Designing a minibinder against a PqqD family protein

The target is a PqqD family protein from Methylocystis echinoides, possibly a single domain of it.

Target sequence: MQPDCKRVYKRVEGVEFNETHDGMLVYDETGEKVHFVNLTASAILELCDGETDVEDMTNIMQEAFDLPAPPVEEVNECVTVLLSQGLIRVCGQS

Starting binder, 79 residues: QKKEFSYEKFKNLIIKKIEKKGKNSKAHVLDPEELEEILKEIVKEYDIEEIFKALKEASGRGIAMAKFFKKVLDRLMEQ

Predicted structure:
């Protein structure tokens, strides 16, 4: 039940993520849509670089937010939302 | 009393809009109507140059987003 922790995600093309002020407003040029992402989601979105798997994300988020344990459920929920909004895609073997 | 507009105030207005709809999610699409409603209210209360500065800051180095915000503001100013 844990194949998703090895999954790697990448921000989709056509989304202005790396050029925003703090990453909390994300622009989709194709749809002329502005997305608001909260602080946690913006940090996870930044980690979606095609090289960081979910396990690494949870460890990075734990350290970054000084959490008592890796936030596995929060990361998985956030990735699910980012996928559903079309902001990230699965990277690696298809 | 004179109020200063900023990127932080813009973010807070967005957050309030999302929460008012009963949505407090990790990510939310601001559809064009929601964004326009926010911008309509701030053009009534704040100086246009302050608004432009805040929206430019919100866009960071994002050229497309900055152009989109300017297009919406220009349209609202024509009304």
């Amino acid at each position: 039940m844990q194949p998703d922790c090895k999954r790697v995600y990448k921000r989709v093309e056509g989304v202005e993520f790396n050029e925003t002020h703090d990453g909390m407003l994300v622009y989709d040029e194709t749809g002329e849509k502005v997305h608001f992402v909260n602080l946690t989601a913006s940090a996870i979105l930044e980690l979606c670089d095609g090289e960081t798997d979910v396990e690494d994300m949870t460890n990075i988020m734990q350290e970054a937010f000084d959490l008592p344990a890796p936030p596995v459920e929060e990361v998985n929920e956030c990735v699910t939302v980012l996928l559903s909004q079309g902001l990230i895609r699965v990277c690696g073997q298809s | 009393q004179k109020k200063e507009f900023s990127y932080e105030k813009f973010k807070n207005l967005i957050i309030k809009k999302i929460e008012k709809k009963g949505k407090n999610s990790k990510a939310h699409v601001l559809d064009p109507e929601e964004l326009e409603e926010i911008l309509k209210e701030i053009v009534k209360e704040y100086d246009i140059e302050e608004i432009f500065k805040a929206l430019k800051e919100a866009s960071g180095r994002g050229i497309a987003m900055a152009k989109f915000f300017k297009k919406v503001l220009d349209r609202l100013m024509e009304q």

The site spans target strands carrying E16, N18, L25, Y27 and E32 to N38, the T20 to D22 loop, and a helical face running from E74 to Q85. All structures and binding outcomes here are computed predictions, not measurements. Each round edits the working design, the best one so far.

1. A27M+G62W is predicted to be worse than the starting design. Binder A27 only grazes the target around V37 and V81, as G62 does at target E16 and E19. The variant cannot be placed reliably, so crowding by the larger side chains is only a guess.

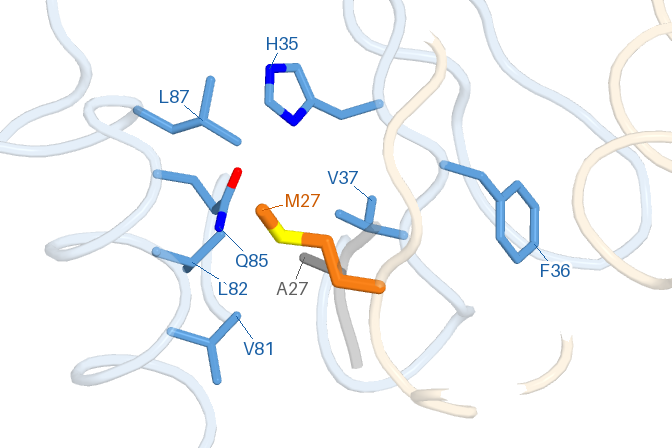
A27M near target V37, V81 and Q85, with the old side chain gray, the new one orange and target residues blue. Each close-up shows one of several predicted models, with close polar atoms joined by dashes; the text goes by what most predictions agree on, which may be fewer bonds.

2. For A64Q+F68K, the predicted verdict is strongly destabilizing for binding. Binder A64 rests against target Y27 and E29, and F68 against target Y27, E32 and V34. Both replacements are more polar and may cover this patch poorly, but there is no dependable pose to check.

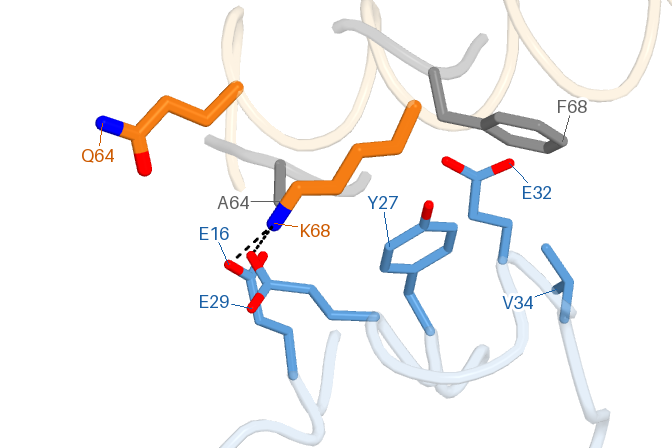
A64Q+F68K beside target Y27, E29, E32 and V34.

3. N12D+I15A is predicted to outperform the working design by far. Binder N12 has no steady contact, whereas D12 lies against target H21 and hydrogen-bonds to its backbone. A15 keeps isoleucine's contact with target F36 and adds T20 and L25, perhaps because a small side chain lets the helix settle closer. The pose shifts: binder Y7 and K11 lose their bonds to target D22, and K11 finds the backbone of target E19. Both edits are carried forward and share the credit.

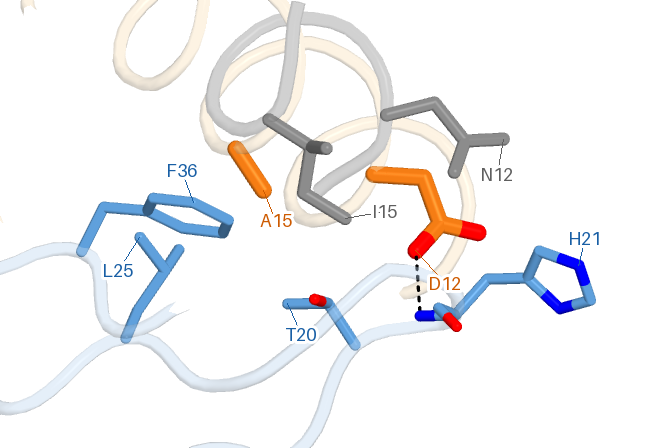
N12D+I15A with target T20, H21, L25 and F36, the old binder overlaid on the new pose.

4. K11S+A15L, against this new reference, is computed to be far worse. Serine touches target T20 but lacks lysine's bond to the target E19 backbone. Leucine keeps target F36 while trading T20 and L25 for D22. Binder D12 also loses its backbone partner and sits near the like charge of target D22, suggesting a poorer fit along the loop.

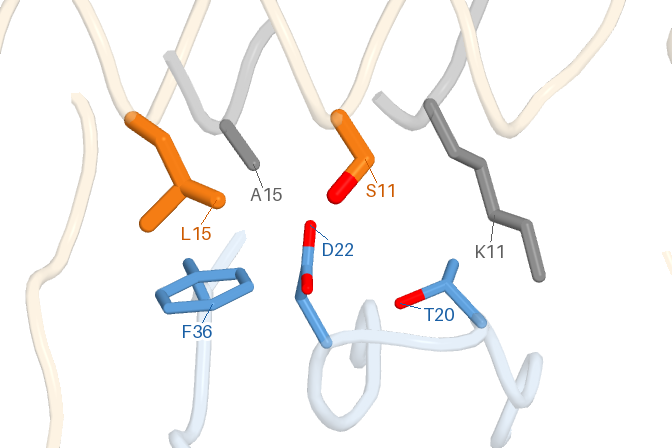
K11S+A15L with target T20, D22 and F36, the old binder overlaid on the new pose.

5. The change I63N+A64K is predicted to stabilize binding. Where isoleucine merely brushes the target, the N63 amide hydrogen-bonds to target N18. K64 retains the backbone bond to target E16 and the contact with Y27, and its positive charge adds a salt bridge to target E29. Either or both may explain the gain, and both join the working design.

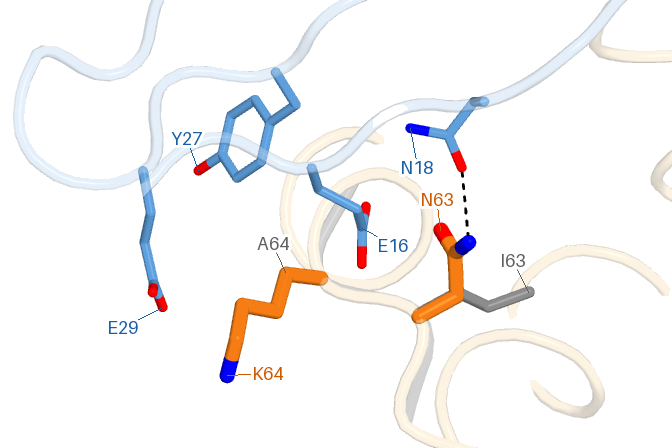
I63N+A64K with target E16, N18, Y27 and E29.

6. E19Q+M65F is expected to underperform the working design. Binder Q19 removes a like charge near target D22, while F65 keeps methionine's contacts with target E16, N18, L25 and Y27 and adds V34. These look like gains, so the contacts do not explain the result.

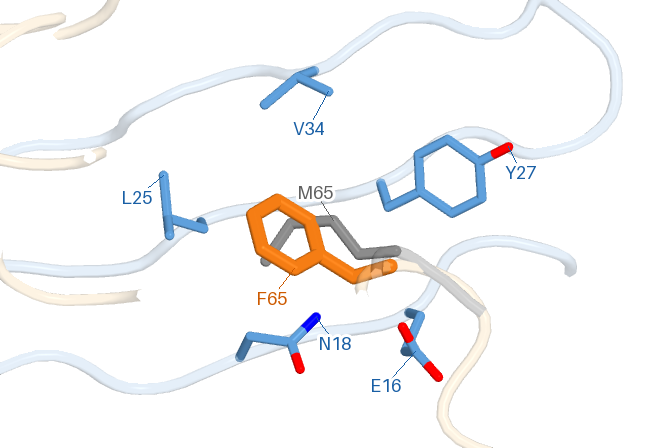
M65F among target N18, L25, Y27 and V34.

7. K64V+M65Y comes out far worse in the prediction. Valine cannot form lysine's salt bridge to target E29, and tyrosine may fit against target L25 and Y27 less readily than flexible methionine. With no trustworthy pose, both remain inferences.

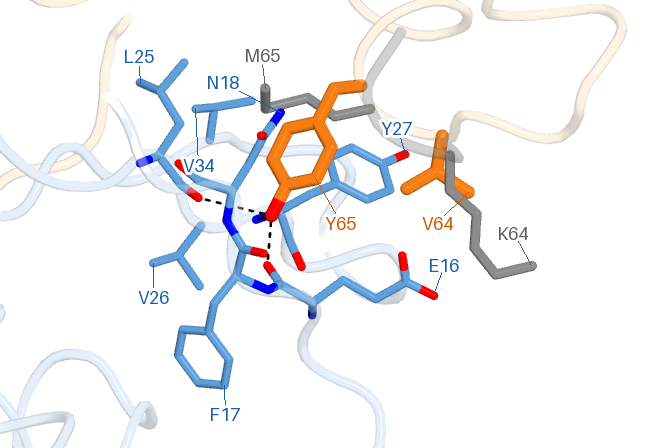
K64V+M65Y near target E16, N18, L25 and Y27.

8. Y7F+I18E is modelled as neutral for binding and is not kept. Either ring at binder position 7 only skims target N18. E18 touches target F36 as isoleucine does, presumably through its carbon stem. Other contacts come and go, perhaps cancelling out.

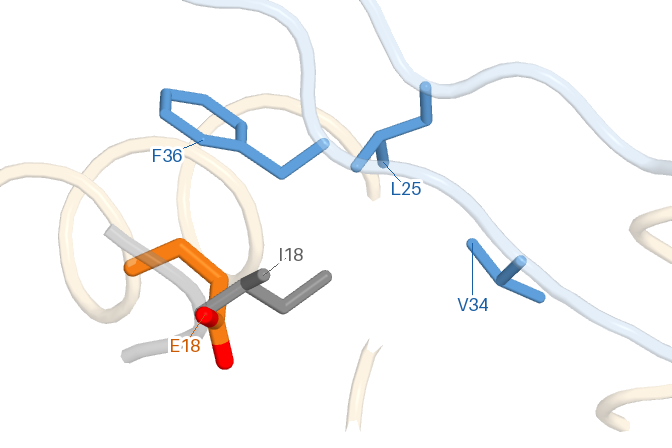
I18E beside target L25, V34 and F36.

9. D12S+F69Y is predicted to fall far short of the working design. Serine loses all of aspartate's contacts with target H21, including hydrogen bonds to its backbone and side chain. Tyrosine meets target V34 more loosely than phenylalanine does. Either loss could matter.

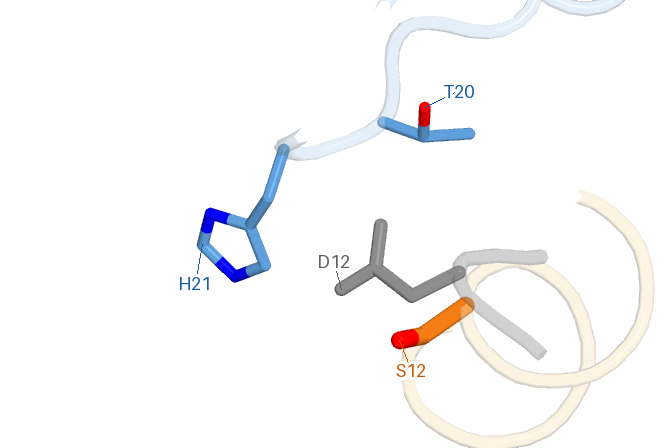
D12S near target T20 and H21.

10. D12P+H28L is computed to be far worse. Proline makes none of aspartate's bonds to target H21 and may distort the binder helix. L28 preserves histidine's backbone pairing with target F36, although binder F69 loses contact with target V34.

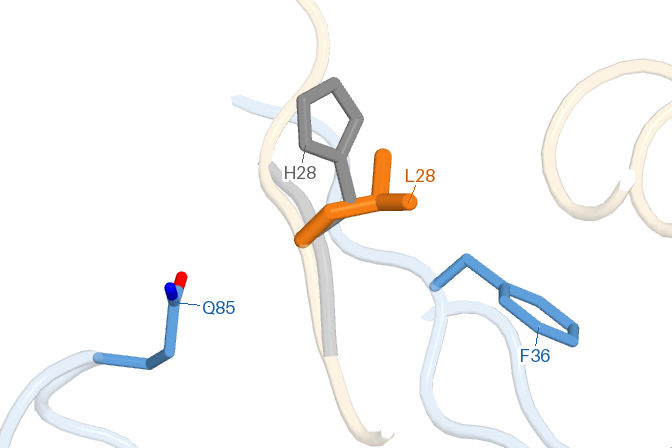
H28L near target F36 and Q85.

11. For K64H+F69Y, the predicted effect is strongly destabilizing. Histidine gains a hydrogen bond to target E16 but loses the salt bridge to E29, suggesting that charge counts here. Y69 still touches target V34, though its added hydroxyl may suit that nonpolar neighbour poorly.

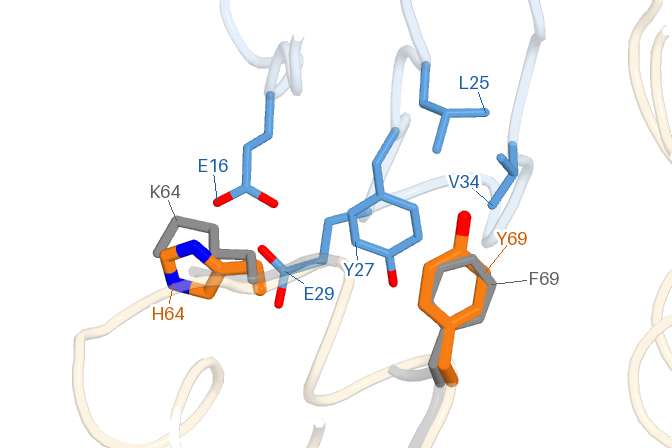
K64H+F69Y with target E16, Y27, E29 and V34.

12. K26F+F69R is expected to underperform by a wide margin. Phenylalanine cannot replace lysine's salt bridges to target E74 and E77, and arginine puts a charge where binder F69 meets target V34. Both are plausible costs, but the variant's placement is uncertain.

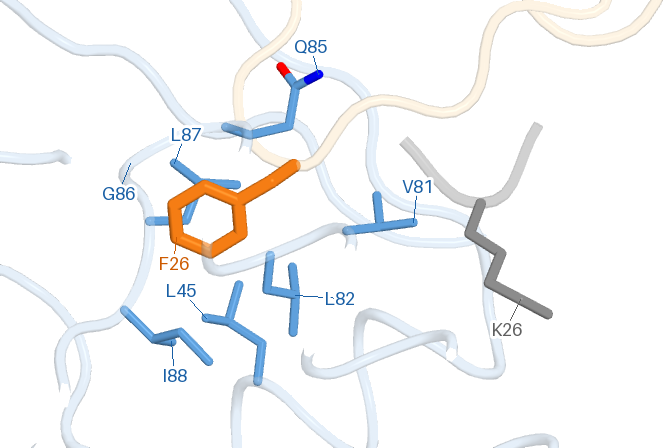
K26F near target V81, L82 and Q85, the variant overlaid on the earlier pose.

13. E8F+A27R is predicted to be far worse than the working design. Binder E8 hardly contacts the target, whereas F8 reaches target T20. R27 keeps alanine's contact with target V37, adds V81 and Q85, and hydrogen-bonds to H35. However, binder D12 loses a bond to target H21, and binder K26 stops packing against target E77 and C78. The added bulk may unsettle more valuable contacts.

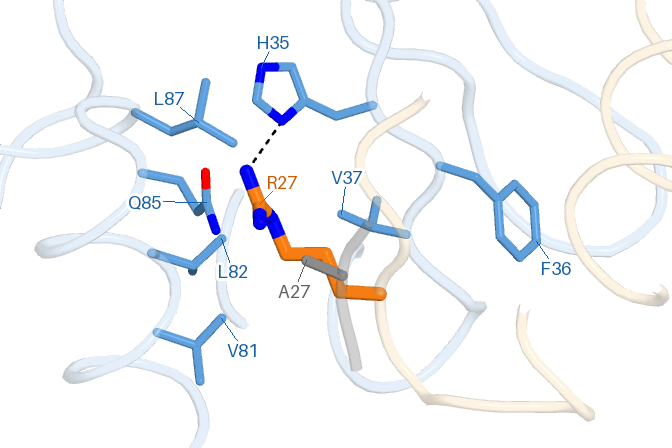
A27R among target H35, V37, V81 and Q85.

14. H28V+N63K is modelled as strongly destabilizing for binding. V28 maintains the backbone pairing with target F36, while K63 gives up asparagine's hydrogen bond to target N18. That is the visible loss, but a role for the histidine side chain cannot be excluded.

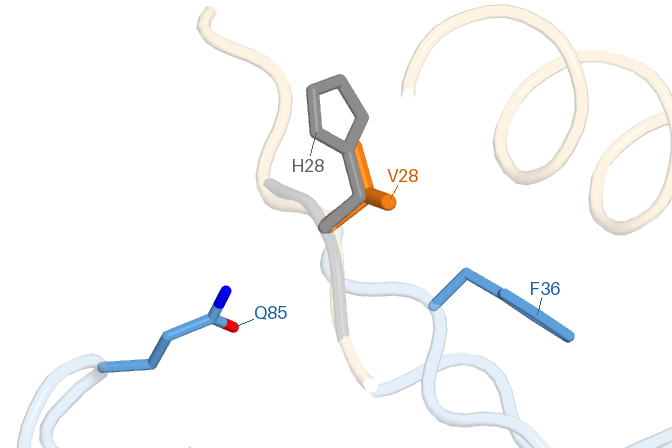
H28V near target F36 and Q85.

15. K26Y+N63Y trails the working design by far in predicted binding. Y26 keeps the backbone pairing with target N38 but exchanges the salt bridges to E74 and E77 for a hydrogen bond to E77. Y63 loses the bond to target N18, and binder D12 loosens its hold on target H21. Aromatic bulk seems a poor substitute for these polar pairings.

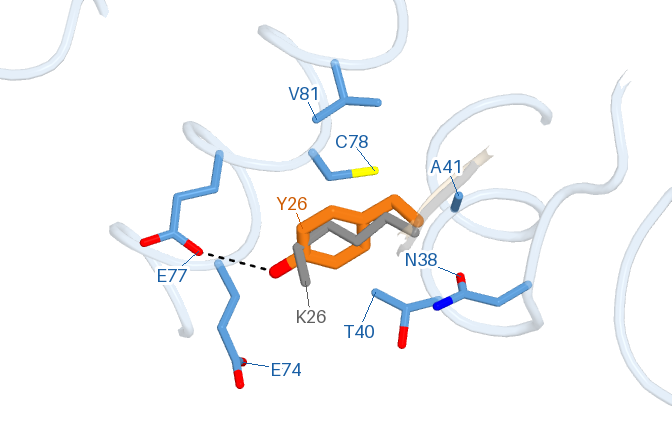
K26Y with target N38, T40, E74 and E77.

16. A15V+F68S is computed to be about equivalent and is not kept. Valine retains alanine's contacts with target T20, L25 and F36 and adds D22. Serine keeps only target Y27 of phenylalanine's partners, and binder K71 loses its salt bridge to target E32. The ring may be dispensable, or new packing by binder V15, H28 and L30 may compensate.

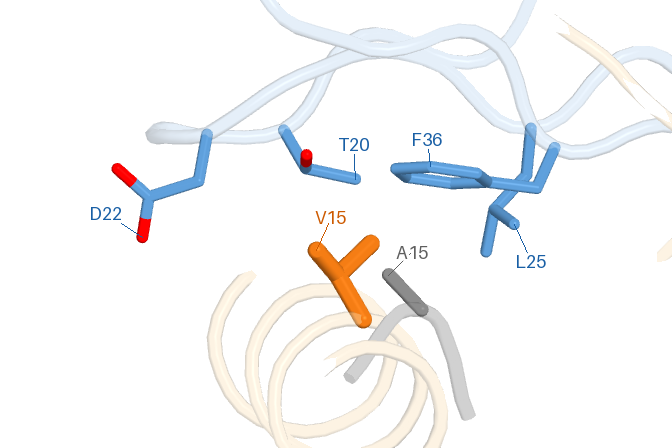
A15V among target T20, D22, L25 and F36.

17. The change K11A+L30A is predicted to destabilize binding greatly. A11 cannot make lysine's hydrogen bond to the target E19 backbone and scarcely reaches L25. A30 still pairs with the target V34 backbone. This points toward position 11, although removing leucine could also weaken the binder's own packing.

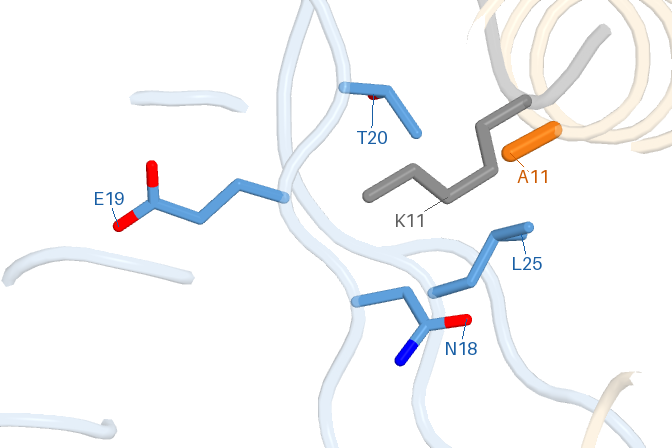
K11A near target E19, T20 and L25.

18. K11R+N63T is expected to underperform the working design. Arginine preserves the bond to the target E19 backbone but lies against E19 and T20 instead of L25. Threonine misses the bond to target N18, and binder D12 loses some contact with target H21. Side-chain shape appears to matter alongside polarity.

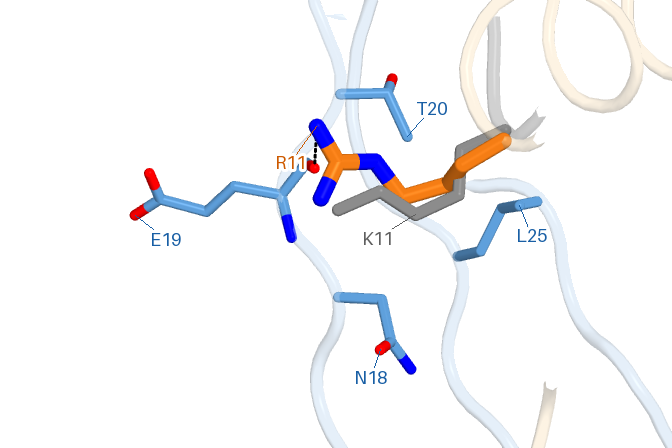
K11R near target E19, T20 and L25.

The best design overall comes from round 5 and carries N12D+I15A+I63N+A64K. Its predicted binding is far better than that of the start, and its interface is modelled with confidence.

Final sequence: QKKEFSYEKFKDLIAKKIEKKGKNSKAHVLDPEELEEILKEIVKEYDIEEIFKALKEASGRGNKMAKFFKKVLDRLMEQ

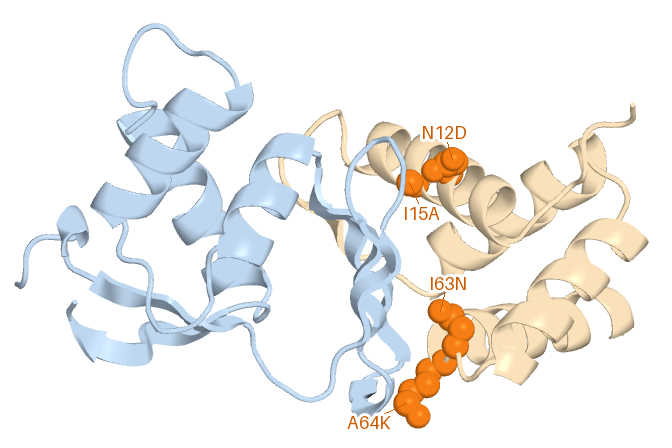
The final complex, with the target pale blue, the binder pale orange and side chains that differ from the start as orange spheres.

What does this target want? Because edits come in pairs, single-position preferences are inferences. The predictions favor a binder whose residues 26, 28 and 30 pair backbone to backbone with target N38, F36 and V34. Around them, they favor matched polar side chains: binder K11 for the target E19 backbone, D12 for target H21, N63 for target N18, K26 for target E74 and E77, and K64 for target E29.

For packing, they favor a small nonpolar residue at binder position 15 against target L25 and F36, flexible methionine at 65 against target L25 and Y27, and phenylalanine at 69 against target V34. Binder positions 7, 18 and perhaps 68 show some tolerance. The predictions disfavor variants with bulk at binder positions 27 or 62, a ring at 65, a more polar residue at 69, a replacement for H28, or the loss of any of those polar matches.